# Editing a Minibinder Against a UBA Domain-Containing Protein

The target was a UBA domain-containing protein from Bacteria candidate phyla.

Target sequence: MNPNIEFEELKKQLFELGFNEEKINQLLDLALEDAIDIVIADLSENADESVLTQLEELIQTPINTQQEAIDRISQIFVKAYGDMAETKKFEYINQYLRDVIEDAKSIKEQMEKYQAGDPTAVAAVQSNIGDPDAQAIQDFIDDK

Starting binder sequence: SEEELIEKLEELLEEVKELRRKVRRDGKKYKEKLKKILKKLKEKTEEYKEEAEKIVGGGSIEIRKLFVAIEGFIRPIELAL

The predicted pose of the binder on its target:
């Protein structure tokens, strides 16, 4: 599937689950921050000396704003994937969003059973307290 | 020795990765605590850079790769906090 087409479908599913645009944008930021760990590790492991020197210079450049951090992520993706950088960016974003959607559906189902008094659902909700991803999803569902 | 520095850097990388998971999970609630941890990890990074400069040849390519990974992960954490 084209990653851009899948991205629009995943955003639609997030809206149907109750996420607003501001929260979806926060998820995109988290997805890229999560992906950058993997991309930096891949680049570092496979870098020859020339690529390693370029990465060292890039990392030594000061970051003063959120936009500069976003640009740094984009530069790293281009260095790792070349012409495929934008495609890879959306592939990582889409995987993160798929995971969030699965978590949100599970939490929503547990909350529906909890409201009906299901003892198993009550225990499951209580055991997920403190998980930041679950908490963020829970806050959206509860704050109608 | 260089092997000992590599082990220290590998441990530091794992600490930075763990901090990133905590910032993602608890960043809004424990911002000041997480900033203190970040400060410690940045200080370790600078200490190990000084140690690497004392090694003949300035440290191997393996040590350079570890610093790239560590610093690359630290920068997004700084901006998230």
């Amino acid at each position: 599937m084209n990653p851009n087409i899948e991205f629009e479908e995943l955003k639609k599913q997030l809206f149907e689950l109750g996420f607003n645009e501001e929260k979806i944008n926060q998820l995109l930021d988290l997805a890229l921050e999560d992906a950058i760990d993997i991309v930096i590790a891949d680049l570092s492991e496979n870098a020859d000396e020339s690529v390693l020197t370029q990465l060292e210079e890039l990392i030594q450049t000061p970051i003063n704003t959120q936009q500069e951090a976003i640009d740094r992520i984009s530069q790293i993706f281009v260095k790792a994937y070349g012409d495929m950088a934008e495609t890879k960016k959306f592939e990582y974003i889409n995987q993160y969003l798929r995971d969030v959607i699965e978590d949100a559906k599970s939490i929503k189902e547990q909350m529906e059973k909890y409201q009906a008094g299901d003892p198993t659902a009550v225990a499951a909700v209580q055991s997920n307290i403190g998980d930041p991803d679950a908490q963020a999803i829970q806050d959206f569902i509860d704050d109608k | 020795s260089e092997e000992e520095l590599i082990e220290k850097l590998e441990e530091l990388l794992e600490e930075v990765k763990e901090l990133r998971r905590k910032v993602r999970r608890d960043g809004k609630k424990y911002k000041e605590k997480l900033k203190k941890i970040l400060k410690k990890l940045k200080e370790k990074t600078e200490e190990y850079k000084e140690e690497a400069e004392k090694i003949v040849g300035g440290g191997s390519i393996e040590i350079r790769k570890l610093f790239v990974a560590i610093e690359g992960f630290i920068r997004p954490i700084e901006l998230a906090l």

All structures and outcomes described here came from computation, and none from experiment.

## Step 1: Arg64→Ile and Glu71→Lys

The starting binder served as the first template, the best design so far on which edits were made. It had no reliable docked position, so its contacts were unknown. In its second helix, Arg64→Ile removed a charge and Glu71→Lys reversed another. The pair probably impaired binding, according to the prediction, and was dropped. The variant also lacked a reliable placement, leaving no contacts to explain the result.

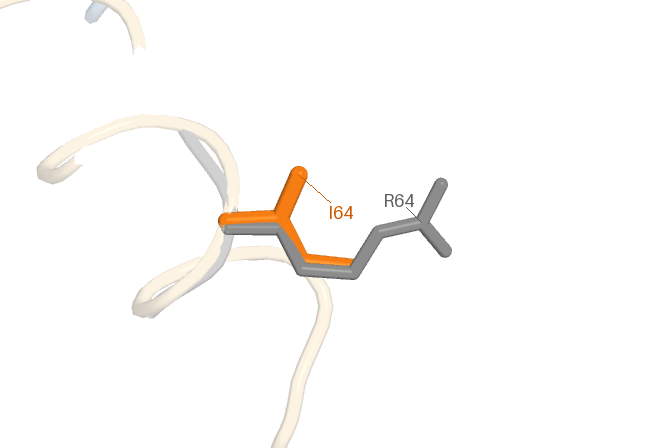
Arg64→Ile, with the old binder laid onto the new pose and the old side chain gray, the new orange and target residues blue, though none is near enough to appear here. Dashes in these pictures mark polar contacts in a single prediction; only those that persist from model to model count as bonds in the text.

## Step 2: Arg25→Met and Arg64→Leu

Arg25→Met and Arg64→Leu made an arginine in each binder helix nonpolar; neither had known partners. Once these edits were made, the predicted interaction was undermined. The docking remained uncertain, and the template was kept.

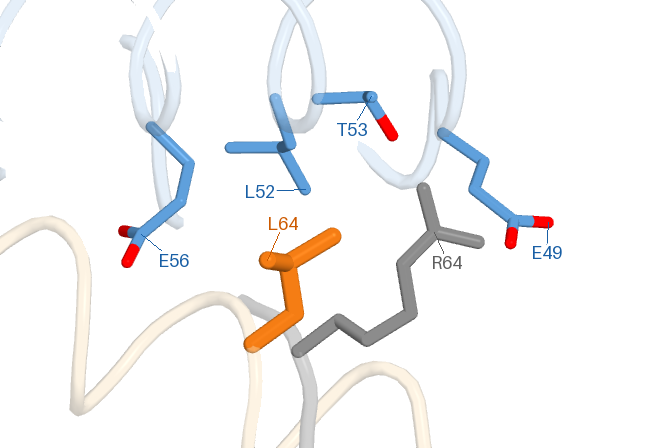
Arg64→Leu, with target Glu49, Leu52, Thr53 and Glu56.

## Step 3: Arg20→His

Arg20→His put a shorter, mostly neutral side chain in the binder's first helix, at a site with no assignable contacts. Predicted affinity held steady. No dependable binding mode emerged, and the edit was not retained.

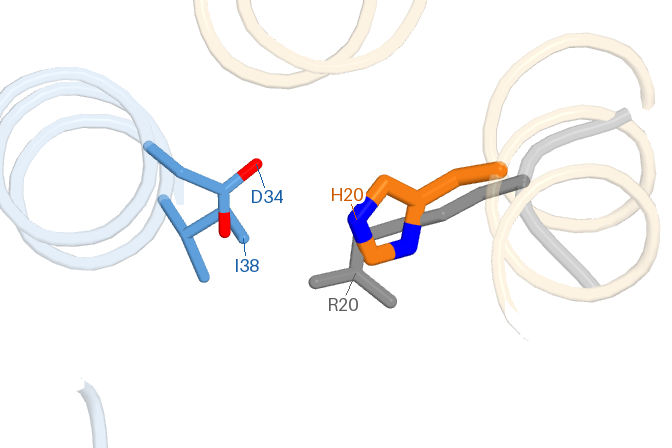
Arg20→His, with the old binder laid onto the new pose, near target Asp34 and Ile38.

## Step 4: Lys65→Gln and Leu79→Val

Lys65→Gln neutralized one second-helix residue of the binder and Leu79→Val shortened another, both without known partners. Against the template, the variant's computed binding was judged about equivalent. Its placement was still unresolved, and neither edit was kept.

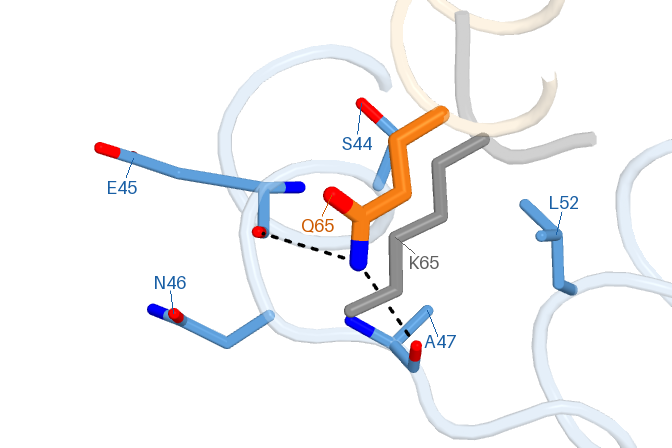
Lys65→Gln, with target Ser44, Glu45, Asn46, Ala47 and Leu52.

## Step 5: Ile61→Glu and Lys65→Arg

Ile61→Glu added an acid to the binder's second helix, and Lys65→Arg exchanged one base for another. The old residues' contacts were unknown. Together the edits were predicted to improve binding, and the variant became the template.

The binder now had a credible docked position. Its Arg65 hydrogen-bonded to the backbone of target Ser44, Glu45 and Ala47 and lay against target Leu52. Carbonyls exposed at a helix end suit arginine's broad hydrogen-bonding group, which may explain the gain. Binder Glu61 sat near the like charge of target Glu49, a seemingly unfavorable pairing, but the edits were not separated.

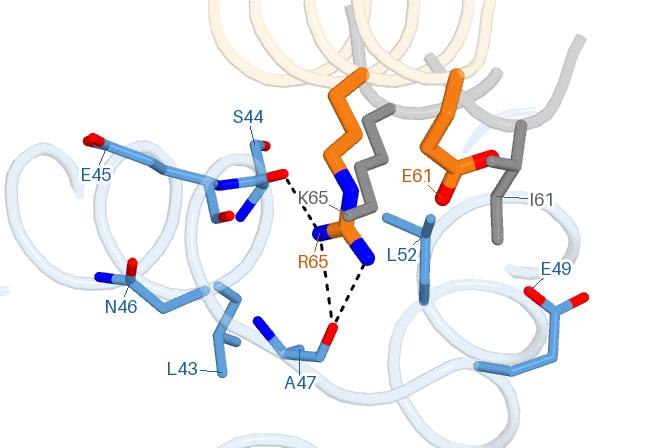
Lys65→Arg and Ile61→Glu, with target Leu43 through Ala47, Glu49 and Leu52.

## Step 6: Pro76→Phe

Pro76→Phe replaced a second-helix proline that only grazed target Ile40. Once it was made, the modelled interaction was strengthened, and the edit joined the template.

The ring nestled among target Ile36, Ile40, Ile73 and Ile76. Covering this hydrophobic patch likely drove the gain, and removing proline may also have steadied the helix. Elsewhere, binder Arg64 gained a hydrogen bond to target Thr53, while binder Glu71, Arg75 and Leu79 lost contacts with target Ile59, Thr61 and Gln66, respectively.

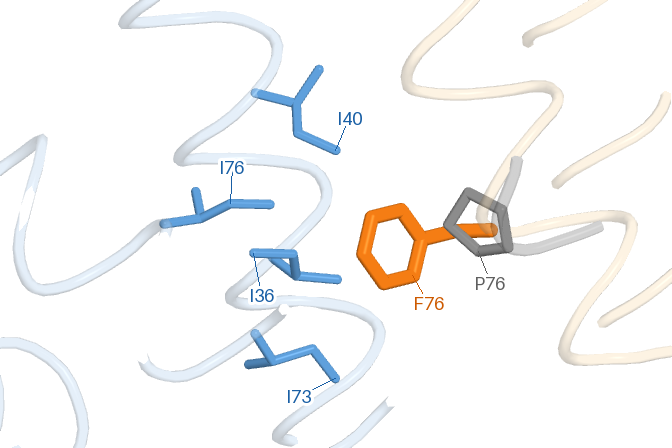
Pro76→Phe, with target Ile36, Ile40, Ile73 and Ile76.

## Step 7: Arg20→Phe and Val68→Leu

Binder Arg20 formed a salt bridge with target Asp37, and binder Val68 rested against target Ser44, Leu52, Leu55 and Glu56. The binder was modified through Arg20→Phe and Val68→Leu, and its predicted affinity fell sharply. The variant could no longer be placed reliably and was discarded. The lost charge pair, crowding by leucine, or both could have been responsible.

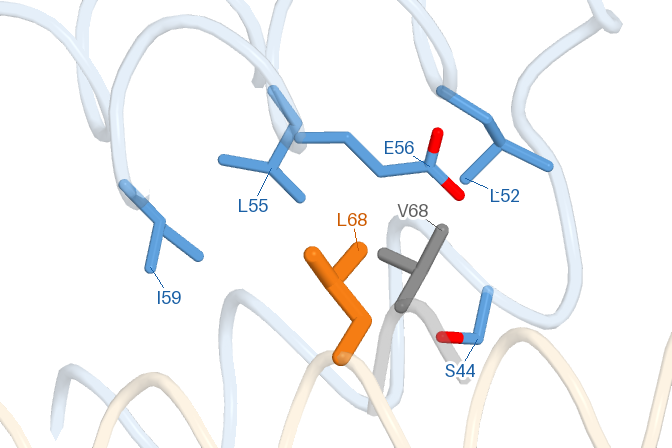
Val68→Leu, with target Ser44, Leu52, Leu55, Glu56 and Ile59.

## Step 8: Arg75→Glu and Phe76→Ala

Arg75→Glu replaced a residue that hydrogen-bonded to the backbone of target Ile59 and touched target Ile63. Phe76→Ala removed the ring from the isoleucine patch. The variant's computed binding was judged worse, and the template stood.

Binder Glu75 found a salt bridge with target Arg72, but binder Ala76 scarcely reached target Asp37 and Ile40. The new charge pair apparently could not repay the lost burial, consistent with phenylalanine's advantage over proline.

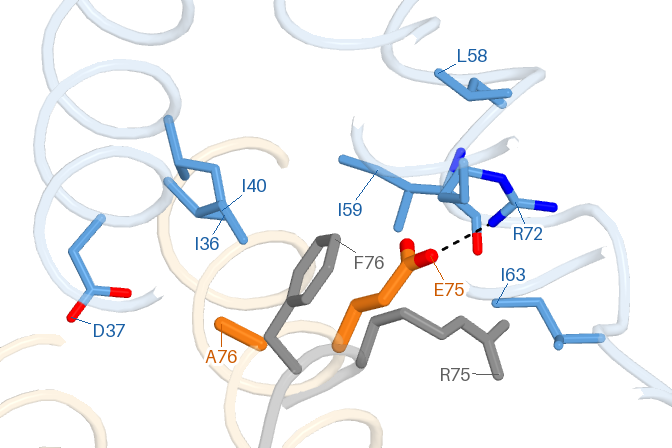
Arg75→Glu and Phe76→Ala, with target residues including Ile36, Ile40, Ile59, Ile63 and Arg72.

## Step 9: Arg64→Trp and Arg65→Leu

Binder Arg64 formed salt bridges with target Glu49 and Glu56, hydrogen-bonded to target Thr53 and touched target Leu52, while binder Arg65 held the backbone at the target's helix end. Arg64→Trp with Arg65→Leu was predicted to impair binding severely and was rejected. No trustworthy docking remained, plausibly because hydrophobic side chains could not reproduce those polar bonds.

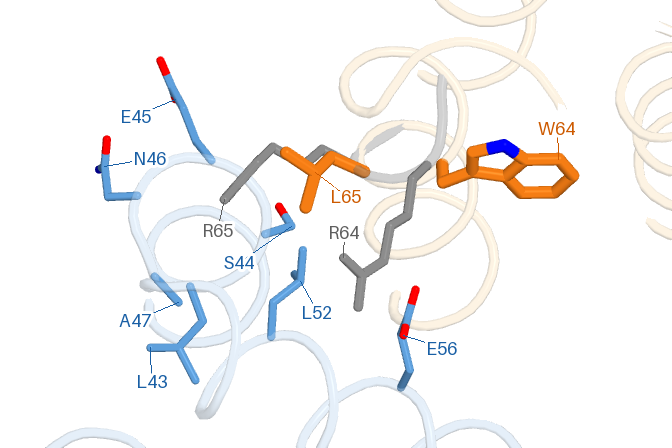
Arg65→Leu and Arg64→Trp, laid onto the earlier design's pose, with target Leu43 through Ala47, Leu52 and Glu56.

## Step 10: Val68→Gln and Phe73→Asn

Val68→Gln and Phe73→Asn put amides in place of the binder's valine near target Leu52 and Leu55 and its ring against target Asp37. Once they were made, the predicted interaction was greatly undermined, and the template was kept. The variant had no dependable placement. Polar groups are costly to bury and may have suited these sites poorly, though neither edit could be blamed alone.

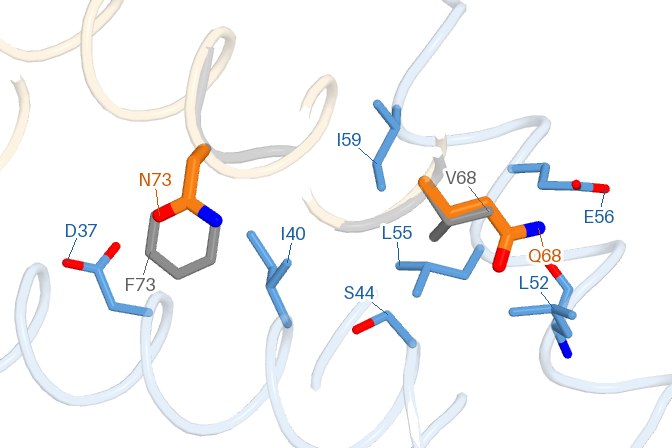
Val68→Gln and Phe73→Asn, laid onto the earlier design's pose, with target residues including Asp37, Ile40, Leu52 and Leu55.

## Step 11: Phe73→Val

It was through Phe73→Val alone that the binder's ring beside target Asp37 was next removed. Predicted affinity fell, and the edit was dropped.

Valine still touched target Asp37 and also reached target Ile40. Amid other gains and losses, binder Arg24 gave up its salt bridge to target Asp37, and binder Arg64 and Arg75 lost hydrogen bonds. The larger ring may have seated the binder better for these surrounding bonds.

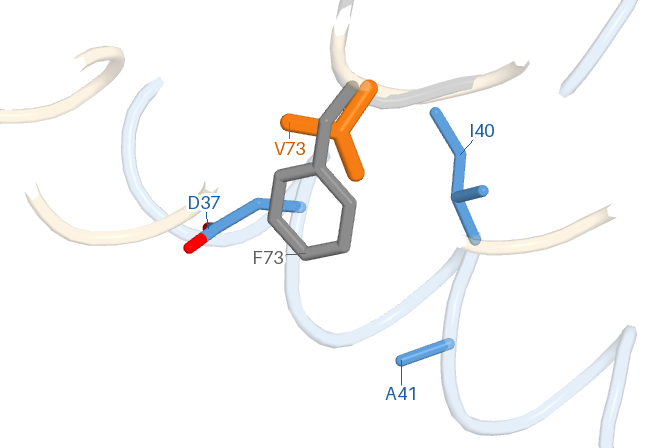
Phe73→Val, with target Asp37, Ile40 and Ala41.

## Step 12: Arg64→Glu and Glu71→Arg

Arg64→Glu reversed the charge facing target Glu49 and Glu56, and Glu71→Arg reversed one that merely brushed target Ile59 and Gln60. Computed binding was judged worse than the template's, and neither edit was kept.

Binder Glu64 made no lasting contact, and binder Arg71 only skimmed target Ile59. Trading salt bridges for an acid among acids was the likelier cause.

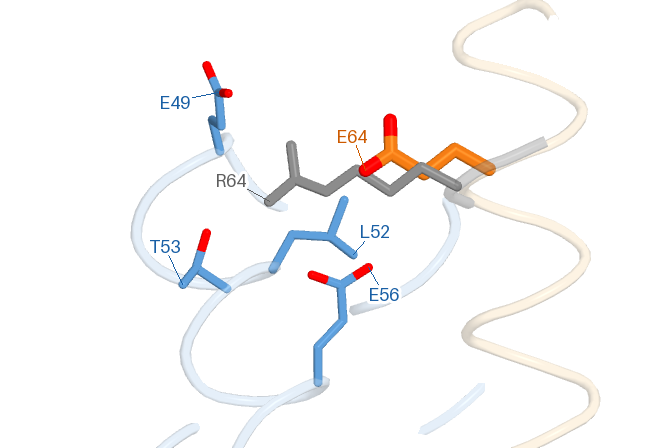
Arg64→Glu, with target Glu49, Leu52, Thr53 and Glu56.

## Step 13: Arg65→Gln and Gly72→Tyr

Arg65→Gln replaced the binder's arginine at the target's helix end, and Gly72→Tyr enlarged a second-helix residue that hardly reached target Ile40 and Ile59. By the prediction, the pair probably made little difference to binding, and the template stayed.

Binder Gln65 still touched target Ser44 but lacked the backbone hydrogen bonds. Binder Tyr72 lay against target Ile40, Leu55, Leu58, Ile59 and Ile73 and hydrogen-bonded to the backbone of that Leu55. A gain in packing may have offset a loss at the helix end.

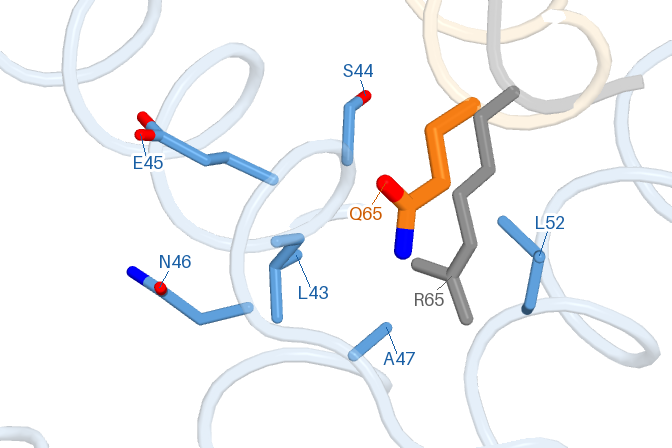
Arg65→Gln, with target Leu43 through Ala47 and Leu52.

## Step 14: Arg24→Lys and Gly72→Leu

Arg24→Lys altered a first-helix residue that touched target Leu30 and formed salt bridges with target Asp34 and Asp37. Gly72→Leu added a side chain opposite target Ile40 and Ile59. Once both were made, the modelled interaction was greatly strengthened, and the variant became the template.

Binder Leu72 fitted against target Ile40, Ile59 and Ile76. Binder Lys24 kept the bridge to target Asp37 and hydrogen-bonded to the backbone of target Glu33, while binder Glu71 and Leu79 gained contacts with target Ile59 and Asn64, respectively. Filling a hydrophobic gap while retaining binder Arg65 would explain the contrast with the previous step, although lysine's share was not isolated.

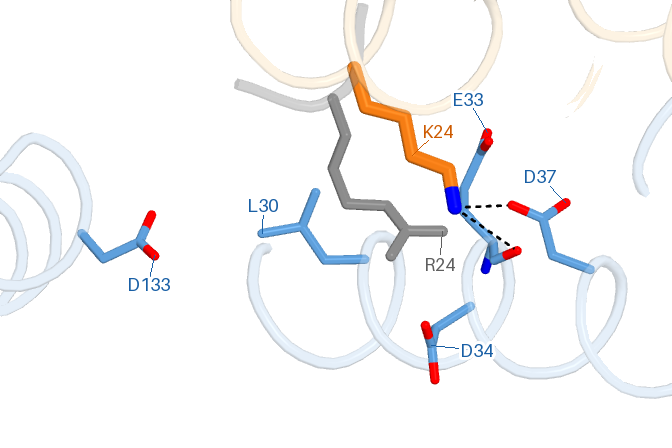
Arg24→Lys, with target Leu30, Glu33, Asp34, Asp37 and Asp133.

## Step 15: Lys17→Arg

Lys17, in the binder's first helix, had no persistent target contact. The binder was modified through Lys17→Arg, and its predicted affinity held steady, so the lysine stayed. Arginine only grazed target Asp37 and Ala41, probably too lightly to matter.

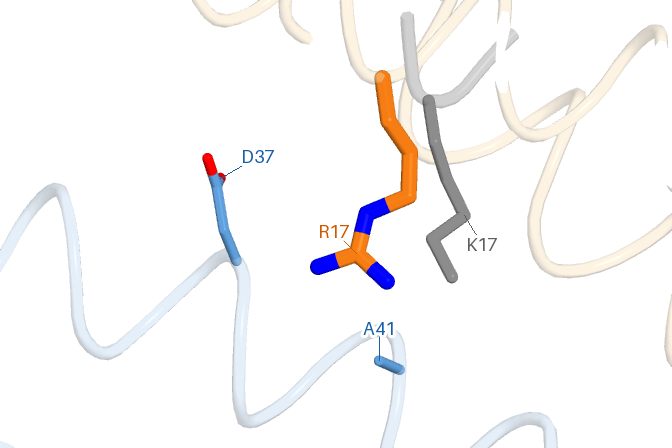
Lys17→Arg, with target Asp37 and Ala41.

## Step 16: Val68→Ile and Ala69→Arg

Val68→Ile enlarged the binder residue against target Leu55 and Glu56, and Ala69→Arg enlarged its neighbor against target Ser44. Computed binding was judged far worse, and the template was retained.

The binder shifted. Its Ile68 met target Ile40, Leu52, Glu56 and Ile59, and its Arg69 and Lys17 formed salt bridges with target Asp37, which binder Arg20 no longer engaged. Added bulk at closely fitted positions probably displaced the helix, at a cost the new bridges did not cover.

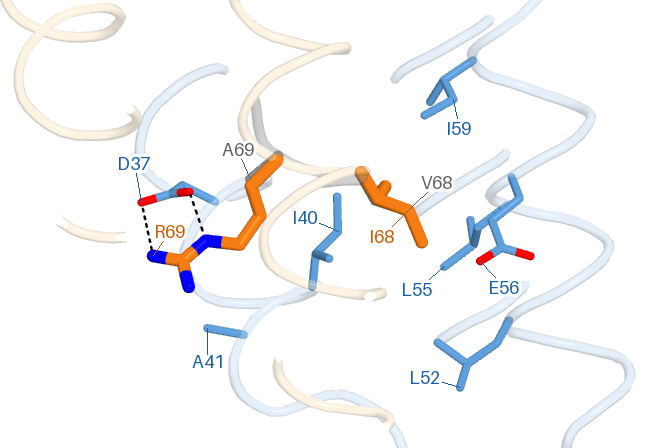
Val68→Ile and Ala69→Arg, with the old binder laid onto the new pose, near target residues including Asp37, Ile40, Leu55 and Glu56.

## The resulting design

The best design carried Arg24→Lys, Ile61→Glu, Lys65→Arg, Gly72→Leu and Pro76→Phe. It was predicted to bind far better than the start, through a confidently modelled interface.

Final binder sequence: SEEELIEKLEELLEEVKELRRKVKRDGKKYKEKLKKILKKLKEKTEEYKEEAEKIVGGGSEEIRRLFVAIELFIRFIELAL

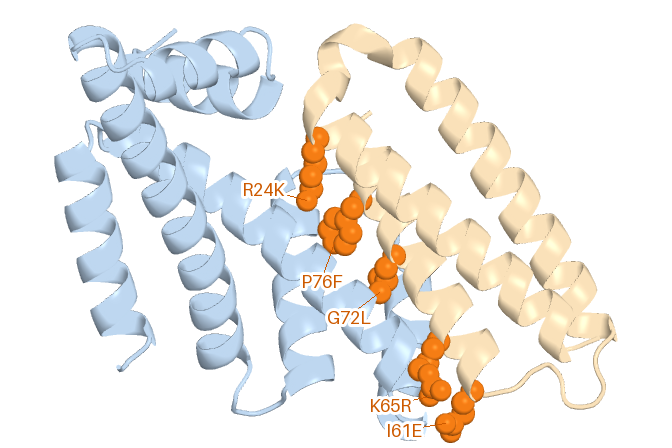
The final complex, with the target pale blue, the binder pale orange and the side chains that differ from the start as orange spheres.

## What the target wants from a binder

The predictions favored a helix with a hydrophobic center flanked by basic residues. Binder Phe76 and Leu72 covered the isoleucine patch around target Ile40, with binder Phe73 alongside. Single edits supported both rings, over proline at 76 and valine at 73, whereas the support for leucine came from a paired edit. Compact, nonpolar Val68 and Ala69 completed the binder's central face.

At the edges, the favored design matched the target's acids with positive charge: binder Arg64 faced target Glu49 and Glu56, and binder Arg20 and Lys24 faced target Glu33 and Asp37. Binder Arg65 and Arg75 supplied hydrogen bonds to the target backbone at Ala47 and Ile59, respectively.

The predictions disfavored shrinking the binder's rings at 73 and 76, placing acidic or hydrophobic residues at 64, and putting larger or polar side chains at 68 and 69. The cautions for 64, 68 and 69 rested on paired edits alone. New salt bridges did not rescue variants that gave up the central fit.